The surface this nanobody covers on 7,8-dihydroneopterin aldolase from Bacteroidales is made of strands and a neighbouring helical face, with aromatic side chains set among polar ones. Every structure and binding effect described here is inferred by computation, and none has been observed experimentally.

Target sequence: MQIELKQMKFYAYHGVMEQERKVGNNFLVDIGLETDAEQSVISDDLSDTISYADVFQIVQAEMQIPSKLLEHVCGRIISAIHERWETQVRSVDVRLAKLNPPFGGDVKEAAVRIKRVFQSV

Starting nanobody: QVQLVESGGGLVQAGGSLRLSCAASGRTISDYIMAWFRQAPGKEREFVAAVGFFDYTNYADSVKGRFTISRDNAKNTVFLQMNSLKPEDTAVYYCAAFEFMFAAYHEENADYWGQGTQVTVSS

Computed backbone of the complex, before any changes:
């Protein structure tokens, strides 16, 4: 079963330049999870599924901690999701996009995408 | 365009209660973080409360336990229940909408504002 949270909107302070970490920027986050917790497809029981609200809260907490590199933020998000659902999550796919990056020129976004696959326990 | 209209302000005695409403039109409030700010005479506009995605709430320390923010998406309306009111709660209360999530909500980051409603708490 795949679970997706798309286009989560955050104002955050990630960036290599010091000015970026002081002023901040708009970010979009997309999350995909692969999970074995498919019992909720049959049971309609909330205890058998991964809560979208809990995933959102993890992402929000990590986005509040500034990093220089976007891949470092993605790594923290992946690790936090995996720690929360160690036995249920088979993979985490994170896309983090900085909107209107301060590079000069007409670039709408700069993004990093990392997918991590975990072994069954 | 989002239009925000506050109501429910007035004069109340200390220890009393008021419920503020913020009616939104143009867009659904479920797409925004909805917030209340207030401005006392001669002071800067300060954050009071916010309700965001999945109905998660944040409160200023000065109002925790006394104020409750809520929303009714069907009515496109945000509420602020104010209990145990103090004279220091006297201010113009503003409804605001934010497109992006912030660690701390500041007035300069709001995308839309209401006109404000006066709350006066007498001793």
């Amino acid at each position: 079963m795949q679970i997706e949270l798309k286009q989560m909107k955050f104002y955050a302070y990630h960036g290599v330049m010091e000015q970026e970490r002081k002023v901040g920027n708009n970010f979009l986050v997309d999350i995909g999870l692969e999970t074995d917790a498919e019992q909720s497809v049959i049971s309609d029981d909330l205890s058998d599924t991964i809560s979208y609200a809990d995933v959102f809260q993890i992402v929000q907490a990590e986005m509040q901690i500034p990093s220089k590199l976007l891949e470092h933020v993605c790594g923290r998000i992946i690790s936090a999701i995996h720690e929360r659902w160690e036995t249920q999550v088979r993979s985490v796919d994170v896309r983090l996009a900085k909107l209107n990056p301060p590079f000069g020129g007409d670039v709408k976004e700069a993004a990093v995408r990392i997918k991590r696959v975990f072994q069954s326990v | 365009q989002v239009q925000l209209v506050e109501s429910g302000g007035g004069l109340v005695q200390a220890g009393g209660s008021l419920r503020l409403s913020c009616a939104a039109s143009g867009r659904t409030i479920s797409d925004y973080i909805m917030a209340w700010f207030r401005q006392a005479p001669g002071k800067e506009r300060e954050f009071v409360a916010a309700v965001g995605f999945f109905d998660y709430t944040n409160y200023a320390d000065s109002v925790k336990g006394r104020f409750t923010i809520s929303r009714d998406n069907a009515k496109n309306t945000v509420f602020l229940q104010m209990n145990s009111l103090k004279p220091e709660d006297t201010a113009v209360y503003y409804c605001a909408a934010f497109e992006f999530m912030f660690a701390a909500y500041h007035e300069e980051n709001a995308d839309y504002w209401g006109q404000g409603t006066q709350v006066t708490v007498s001793s």

Residues are numbered sequentially along each chain, without an antibody numbering scheme. The binder's CDR2 faces the helical side: its F53 lies against target F56, its F54 against target Y52, A53 and F56, and its Y56 against target Q57. CDR3 runs along the strands, where binder E99 forms a salt bridge with target K9, and binder F100, M101 and F102 gather around target K9, F10 and Y11. Binder A103 reaches target Q64.

All swaps are in the binder. Each mutant is made from, and compared with, the reference, meaning the best design so far.

Q: Is the F100→S mutant predicted to bind the target less well than the reference?

A: Yes, far less well. Binder F100 rests on target K9, F10, N26 and L99, a largely nonpolar bed if the lysine's carbon chain is included. The mutant has no reliable bound model, but a small, polar serine would probably leave that surface uncovered.

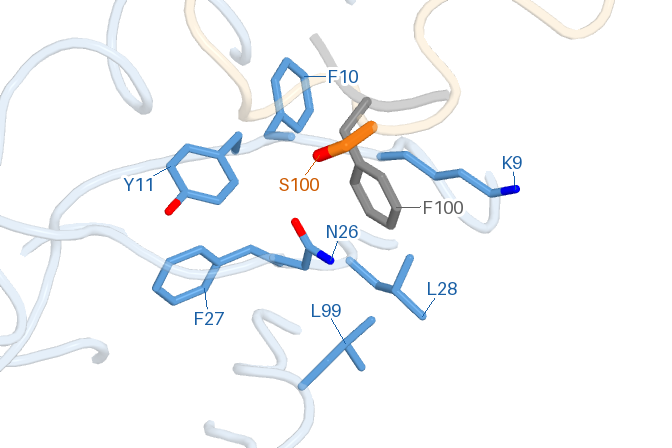
F100→S is laid onto the reference's pose near target K9, F10, N26 and L99, with the old side chain gray, the new one orange and target residues blue. These views use one predicted model apiece and draw its polar contacts as dashes; some don't hold up in repeat predictions, and the text doesn't count them.

Q: True or false: with F54→Y, the binder is no longer expected to bind as well as the reference.

A: True, it is expected to bind far less well. Binder F54 nestles against target Y52, A53 and F56. Tyrosine adds only a hydroxyl, yet no convincing complex emerges, so the ring's tip may lack room or a hydrogen-bond partner.

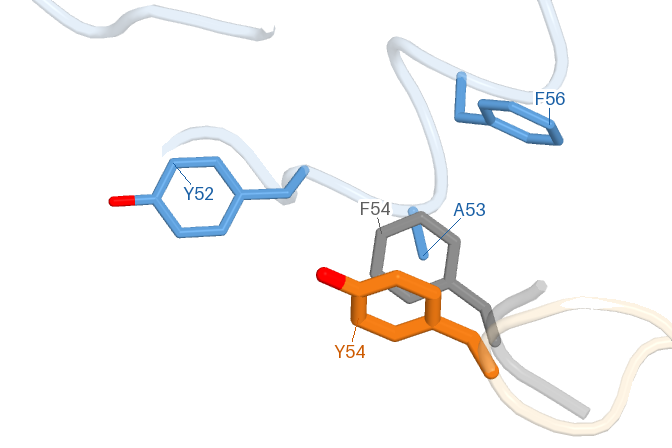
F54→Y is laid onto the reference's pose beside target Y52, A53 and F56.

Q: Does the Y56→R + F100→L mutant bind more tightly than the reference in the prediction?

A: No, much less tightly, and its placement is uncertain. Arginine puts a charge where binder Y56 meets target Q57, while leucine removes the flat ring that covers target F10 and L99. Either swap could be responsible.

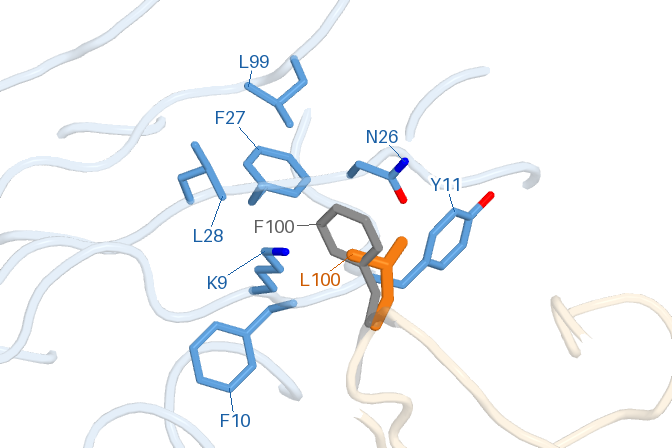
F100→L is laid onto the reference's pose near target K9, F10, N26 and L99.

Q: Can you tell me, please, whether predicted binding gets worse or better with Y56→W?

A: Most likely neither. Tryptophan keeps the contact with target Q57 and also reaches target F56. The position evidently has room for a larger ring, but the extra contact brings no clear gain, and the reference stays.

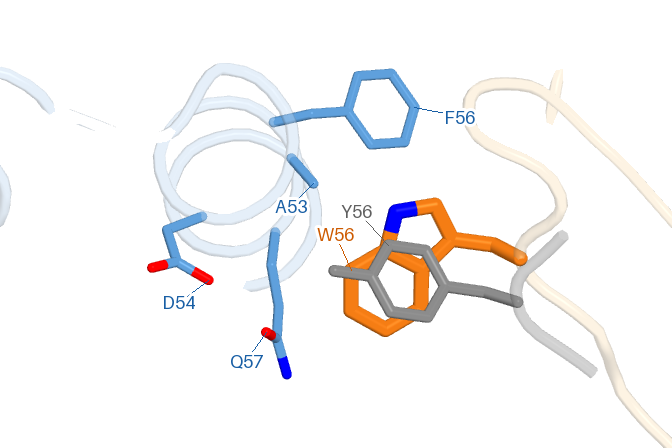
Y56→W is shown with target A53, D54, F56 and Q57.

Q: Is the F54→L mutant expected to bind less well than the reference?

A: Yes, far less well, with no trustworthy bound arrangement. Leucine is hydrophobic too, so greasiness alone seems insufficient. The aromatic rings of target Y52 and F56 may need a flat partner.

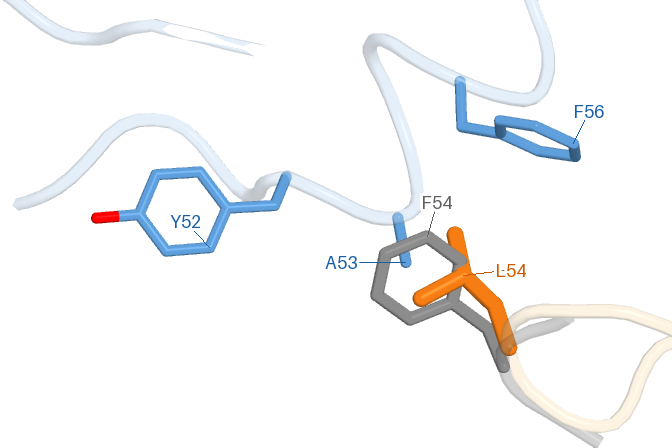
F54→L is laid onto the reference's pose beside target Y52, A53 and F56.

Q: True or false: with F54→I, modelled binding falls below that of the reference.

A: True, far below, and again the binder cannot be placed with confidence. Isoleucine branches close to the backbone and is shorter than phenylalanine, so it probably cannot span target Y52, A53 and F56.

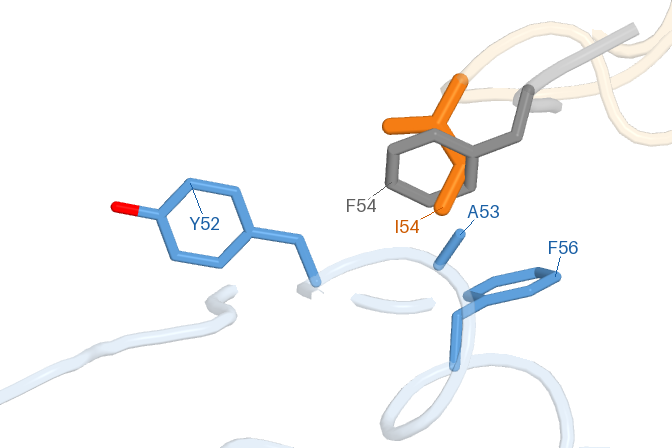
F54→I is shown with target Y52, A53 and F56.

Q: Is the F53→Y + Y56→H mutant predicted to bind more tightly than the reference?

A: Yes, more tightly. Binder Y53 stays against target F56, gains contact with target M8 and hydrogen-bonds to the backbone of target K9. Binder H56 only grazes target Q57 and Q60. The hydrogen bond is a tempting explanation, but it does not persist in later models, and the swaps are not tested separately. Both are carried into the new reference.

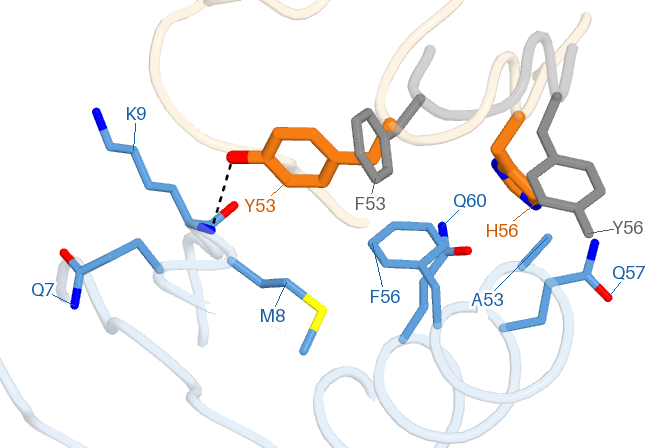
F53→Y + Y56→H is shown with target M8, K9, F56, Q57 and Q60.

Q: Does predicted binding get worse or better with F54→Y + F100→M + F102→Y?

A: Much worse, most likely, and no dependable complex is obtained. Binder F54, here touching target L5 as well, takes a hydroxyl that was already costly alone. The ring over target F10 becomes a flexible chain, and the ring on target Y11 becomes more polar. F54→Y might suffice to explain the loss, leaving the other swaps unresolved.

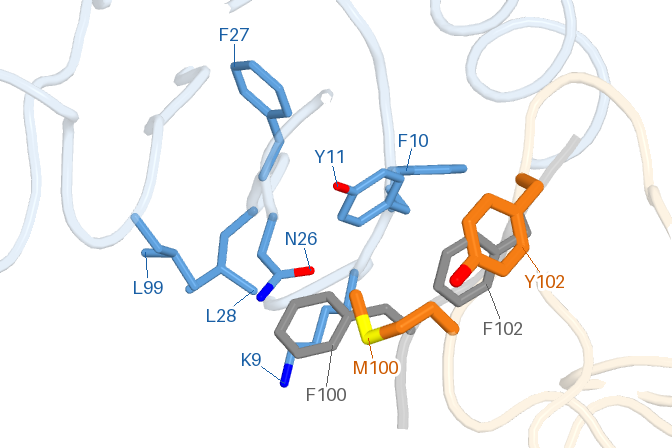
F100→M and F102→Y are shown with target K9, F10, Y11, N26 and L99.

Q: Is the F100→W + F102→W mutant predicted to bind less well than the reference?

A: Yes, less well. Binder W100 keeps target K9, F10, N26 and L99 and extends to target L28, while binder W102 lies on target Y11 as phenylalanine does. Nothing in these contacts accounts for the decline.

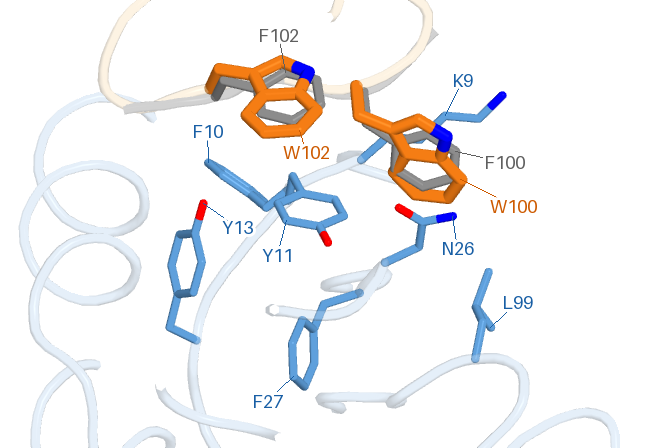
F100→W + F102→W is shown with target K9, F10, Y11, Y13, N26 and L99.

Q: True or false: with F100→W + M101→V + F102→W, the binder is no longer expected to bind as well as the reference.

A: False; it is expected to bind better now. The tryptophans touch the same residues as in the previous mutant, so the difference comes from M101→V, at least in their company. Binder V101 keeps methionine's backbone hydrogen bonds to target K9 and Y11 and its contacts with target F10 and Q60. It gives up target F56 and leans on K9.

Valine favors an extended backbone, which may steady this strand-like pairing, and its compactness may ease crowding between the large rings. All three swaps enter the reference.

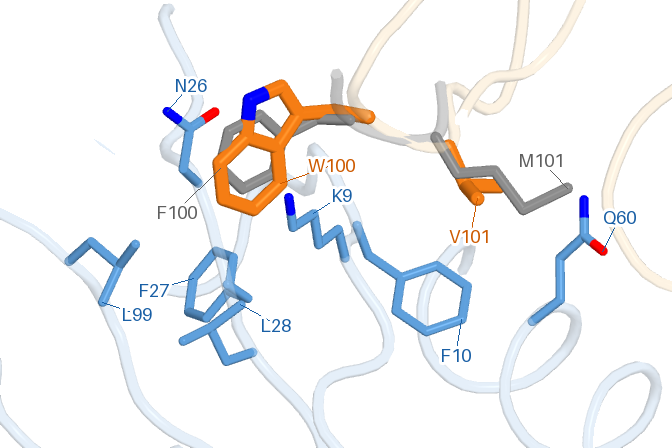
F100→W and M101→V are shown with target K9, F10, N26, L28, Q60 and L99.

Q: Does the H56→M mutant bind more tightly than the reference in the prediction?

A: Yes, more tightly. Binder H56 touches target Q57, whereas methionine lies across both Q57 and target F56. Tryptophan reached the same residues earlier without a gain, so the benefit may lie in how a flexible, nonpolar chain fits the helix. M56 joins the reference.

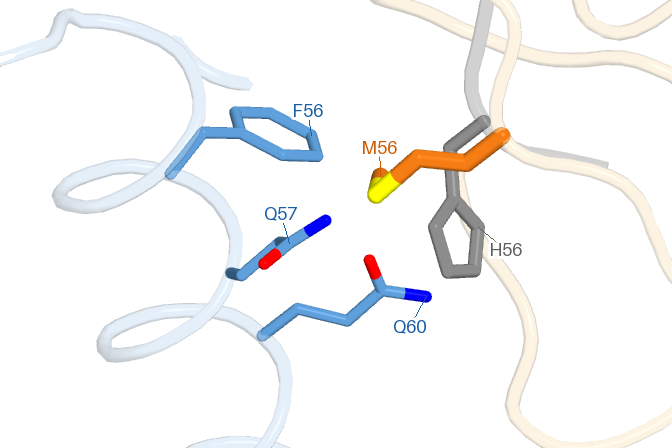
H56→M is shown with target F56, Q57 and Q60.

Q: Can you tell me whether predicted binding gets worse or better with T28→S + Y32→F?

A: Most likely neither. Both positions are in the binder's CDR1, and neither holds a lasting contact with the target before or after. Conservative changes away from the interface seem to matter little here, and the reference is unchanged.

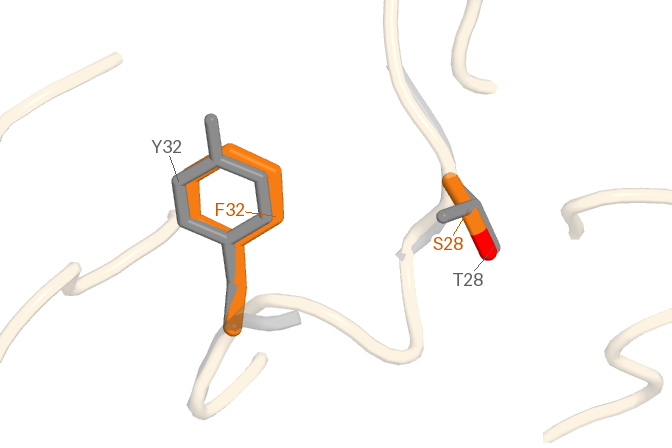
T28→S + Y32→F is shown, with no target residue close enough to be drawn.

Q: Is the Y53→V + A103→F mutant expected to bind less well than the reference?

A: Yes, far less well. Binder V53 still meets target F56, and binder F103 still meets target Q64, so the list of partners offers no explanation. Valine may cover the target's ring poorly, or phenylalanine may be too bulky beside the glutamine.

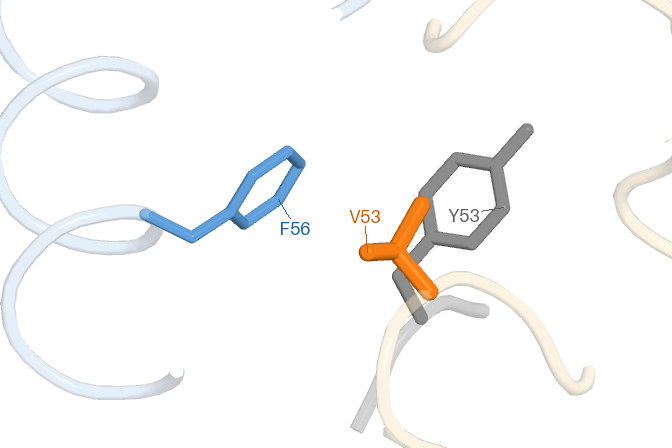
Y53→V is shown with target F56.

Q: True or false: with W100→E + V101→T + A103→V, modelled binding falls below that of the reference.

A: True, far below, and the models settle on no credible complex. Glutamate brings a charge to the nonpolar patch around target F10, L28 and L99, making it a plausible culprit despite nearby target K9. Threonine also adds polarity beside target F10, and valine adds bulk by target Q64, so the blame cannot be divided.

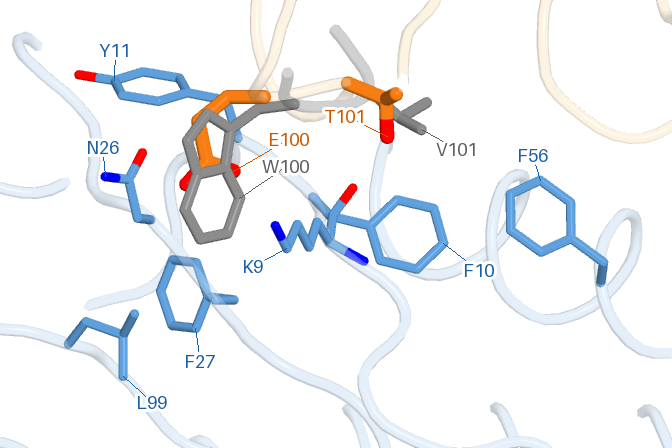
W100→E and V101→T are laid onto the reference's pose near target K9, F10, Y11, N26 and L99.

Q: Is the T28→S + Y53→F + F54→I mutant predicted to bind more tightly than the reference?

A: No, much less tightly. Binder S28 stays off the interface, and binder F53 keeps the contact with target F56. Binder I54 holds target A53 and F56 but loses target Y52. Since isoleucine here was also damaging alone, it is the likeliest cause.

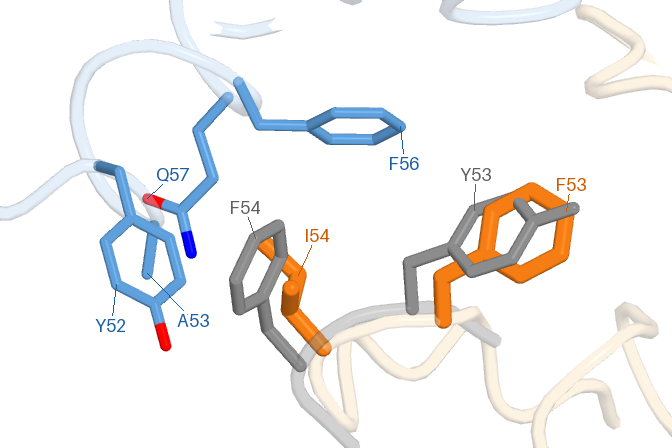
Y53→F and F54→I are shown with target Y52, A53, F56 and Q57.

Q: Does predicted binding get worse or better with M56→Y + V101→T?

A: Worse, most likely. Binder Y56 keeps target Q57 and hydrogen-bonds to the backbone of target A53, but lets go of target F56. Binder T101 preserves the backbone pairing and adds a hydrogen bond to the backbone of target K9. Polar groups must shed water to make such bonds, so these may not repay the loss of nonpolar packing. The contribution of each swap is unknown.

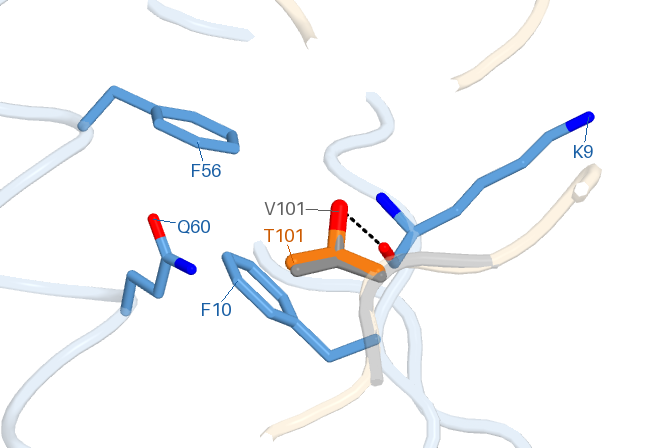
V101→T is shown with target K9, F10, F56 and Q60.

Q: Is the F54→I + W102→Y mutant predicted to bind less well than the reference?

A: Yes, far less well. Binder Y102 takes over tryptophan's contact with target Y11, while binder I54 once more falls short of target Y52. That recurring gap points to position 54, although a cost from the smaller ring at 102 cannot be excluded.

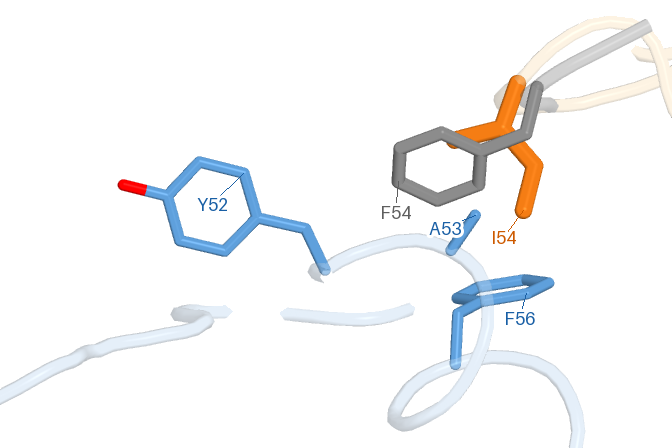
F54→I is shown with target Y52, A53 and F56.

Q: True or false: with F54→W + M56→L, the binder is no longer expected to bind as well as the reference.

A: True, it is expected to bind far less well. Binder W54 retains target Y52, A53 and F56 and reaches target L5, and binder L56 touches target F56 and Q57 just as methionine does. With no partner lost, the cause is unclear. Tryptophan may overfill a site sized for phenylalanine, or branched leucine may fit the helix less comfortably.

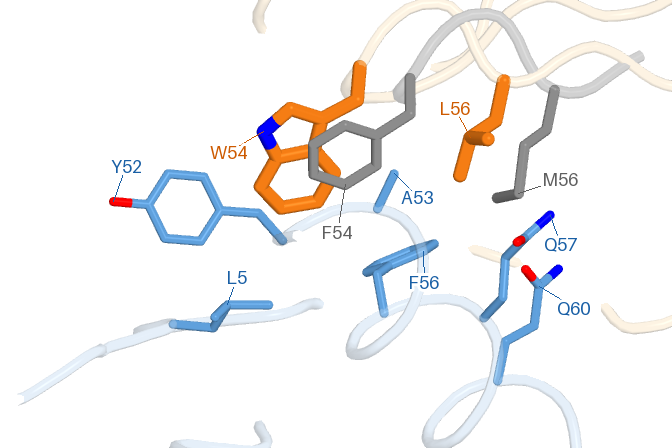
F54→W + M56→L is shown with target L5, Y52, A53, F56, Q57 and Q60.

The best design overall carries F53→Y + Y56→M + F100→W + M101→V + F102→W. It is predicted to bind far better than the starting nanobody, and its interface is modelled with moderate confidence.

Final nanobody: QVQLVESGGGLVQAGGSLRLSCAASGRTISDYIMAWFRQAPGKEREFVAAVGYFDMTNYADSVKGRFTISRDNAKNTVFLQMNSLKPEDTAVYYCAAFEWVWAAYHEENADYWGQGTQVTVSS

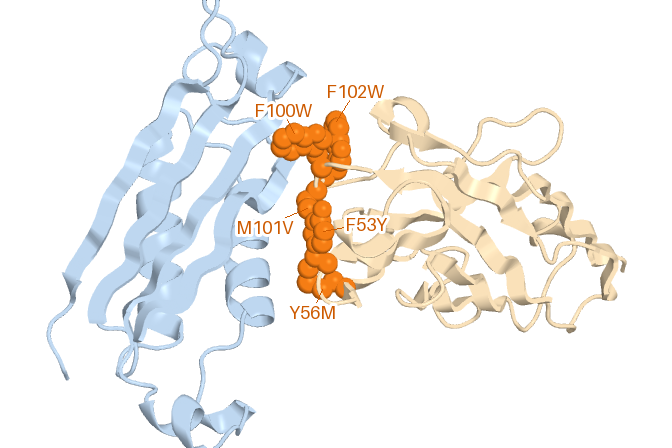
The final complex is shown with the target pale blue, the binder pale orange and the side chains that differ from the start as orange spheres.

On the target's helical side, the predictions favor phenylalanine at binder position 54, against target Y52, A53 and F56. Every mutant that replaces it, whether with an aliphatic chain or a larger ring, is predicted to bind far less well. Beside it, they favor an aromatic residue at binder 53 on target F56, and flexible methionine at binder 56 across target F56 and Q57.

Along the strands, they favor an aromatic ring at binder 100 over target K9, F10, N26 and L99, and another at binder 102 on target Y11. Tryptophans in these places come out ahead only with valine between them at 101, its backbone paired with target K9 and Y11. The best design also keeps binder E99's salt bridge to target K9, which is never varied, and the small A103 by target Q64, which is enlarged only alongside other swaps.

The predictions argue against disturbing binder F54, against small or charged side chains at binder 100, and against treating an extra contact or hydrogen bond as a gain in itself.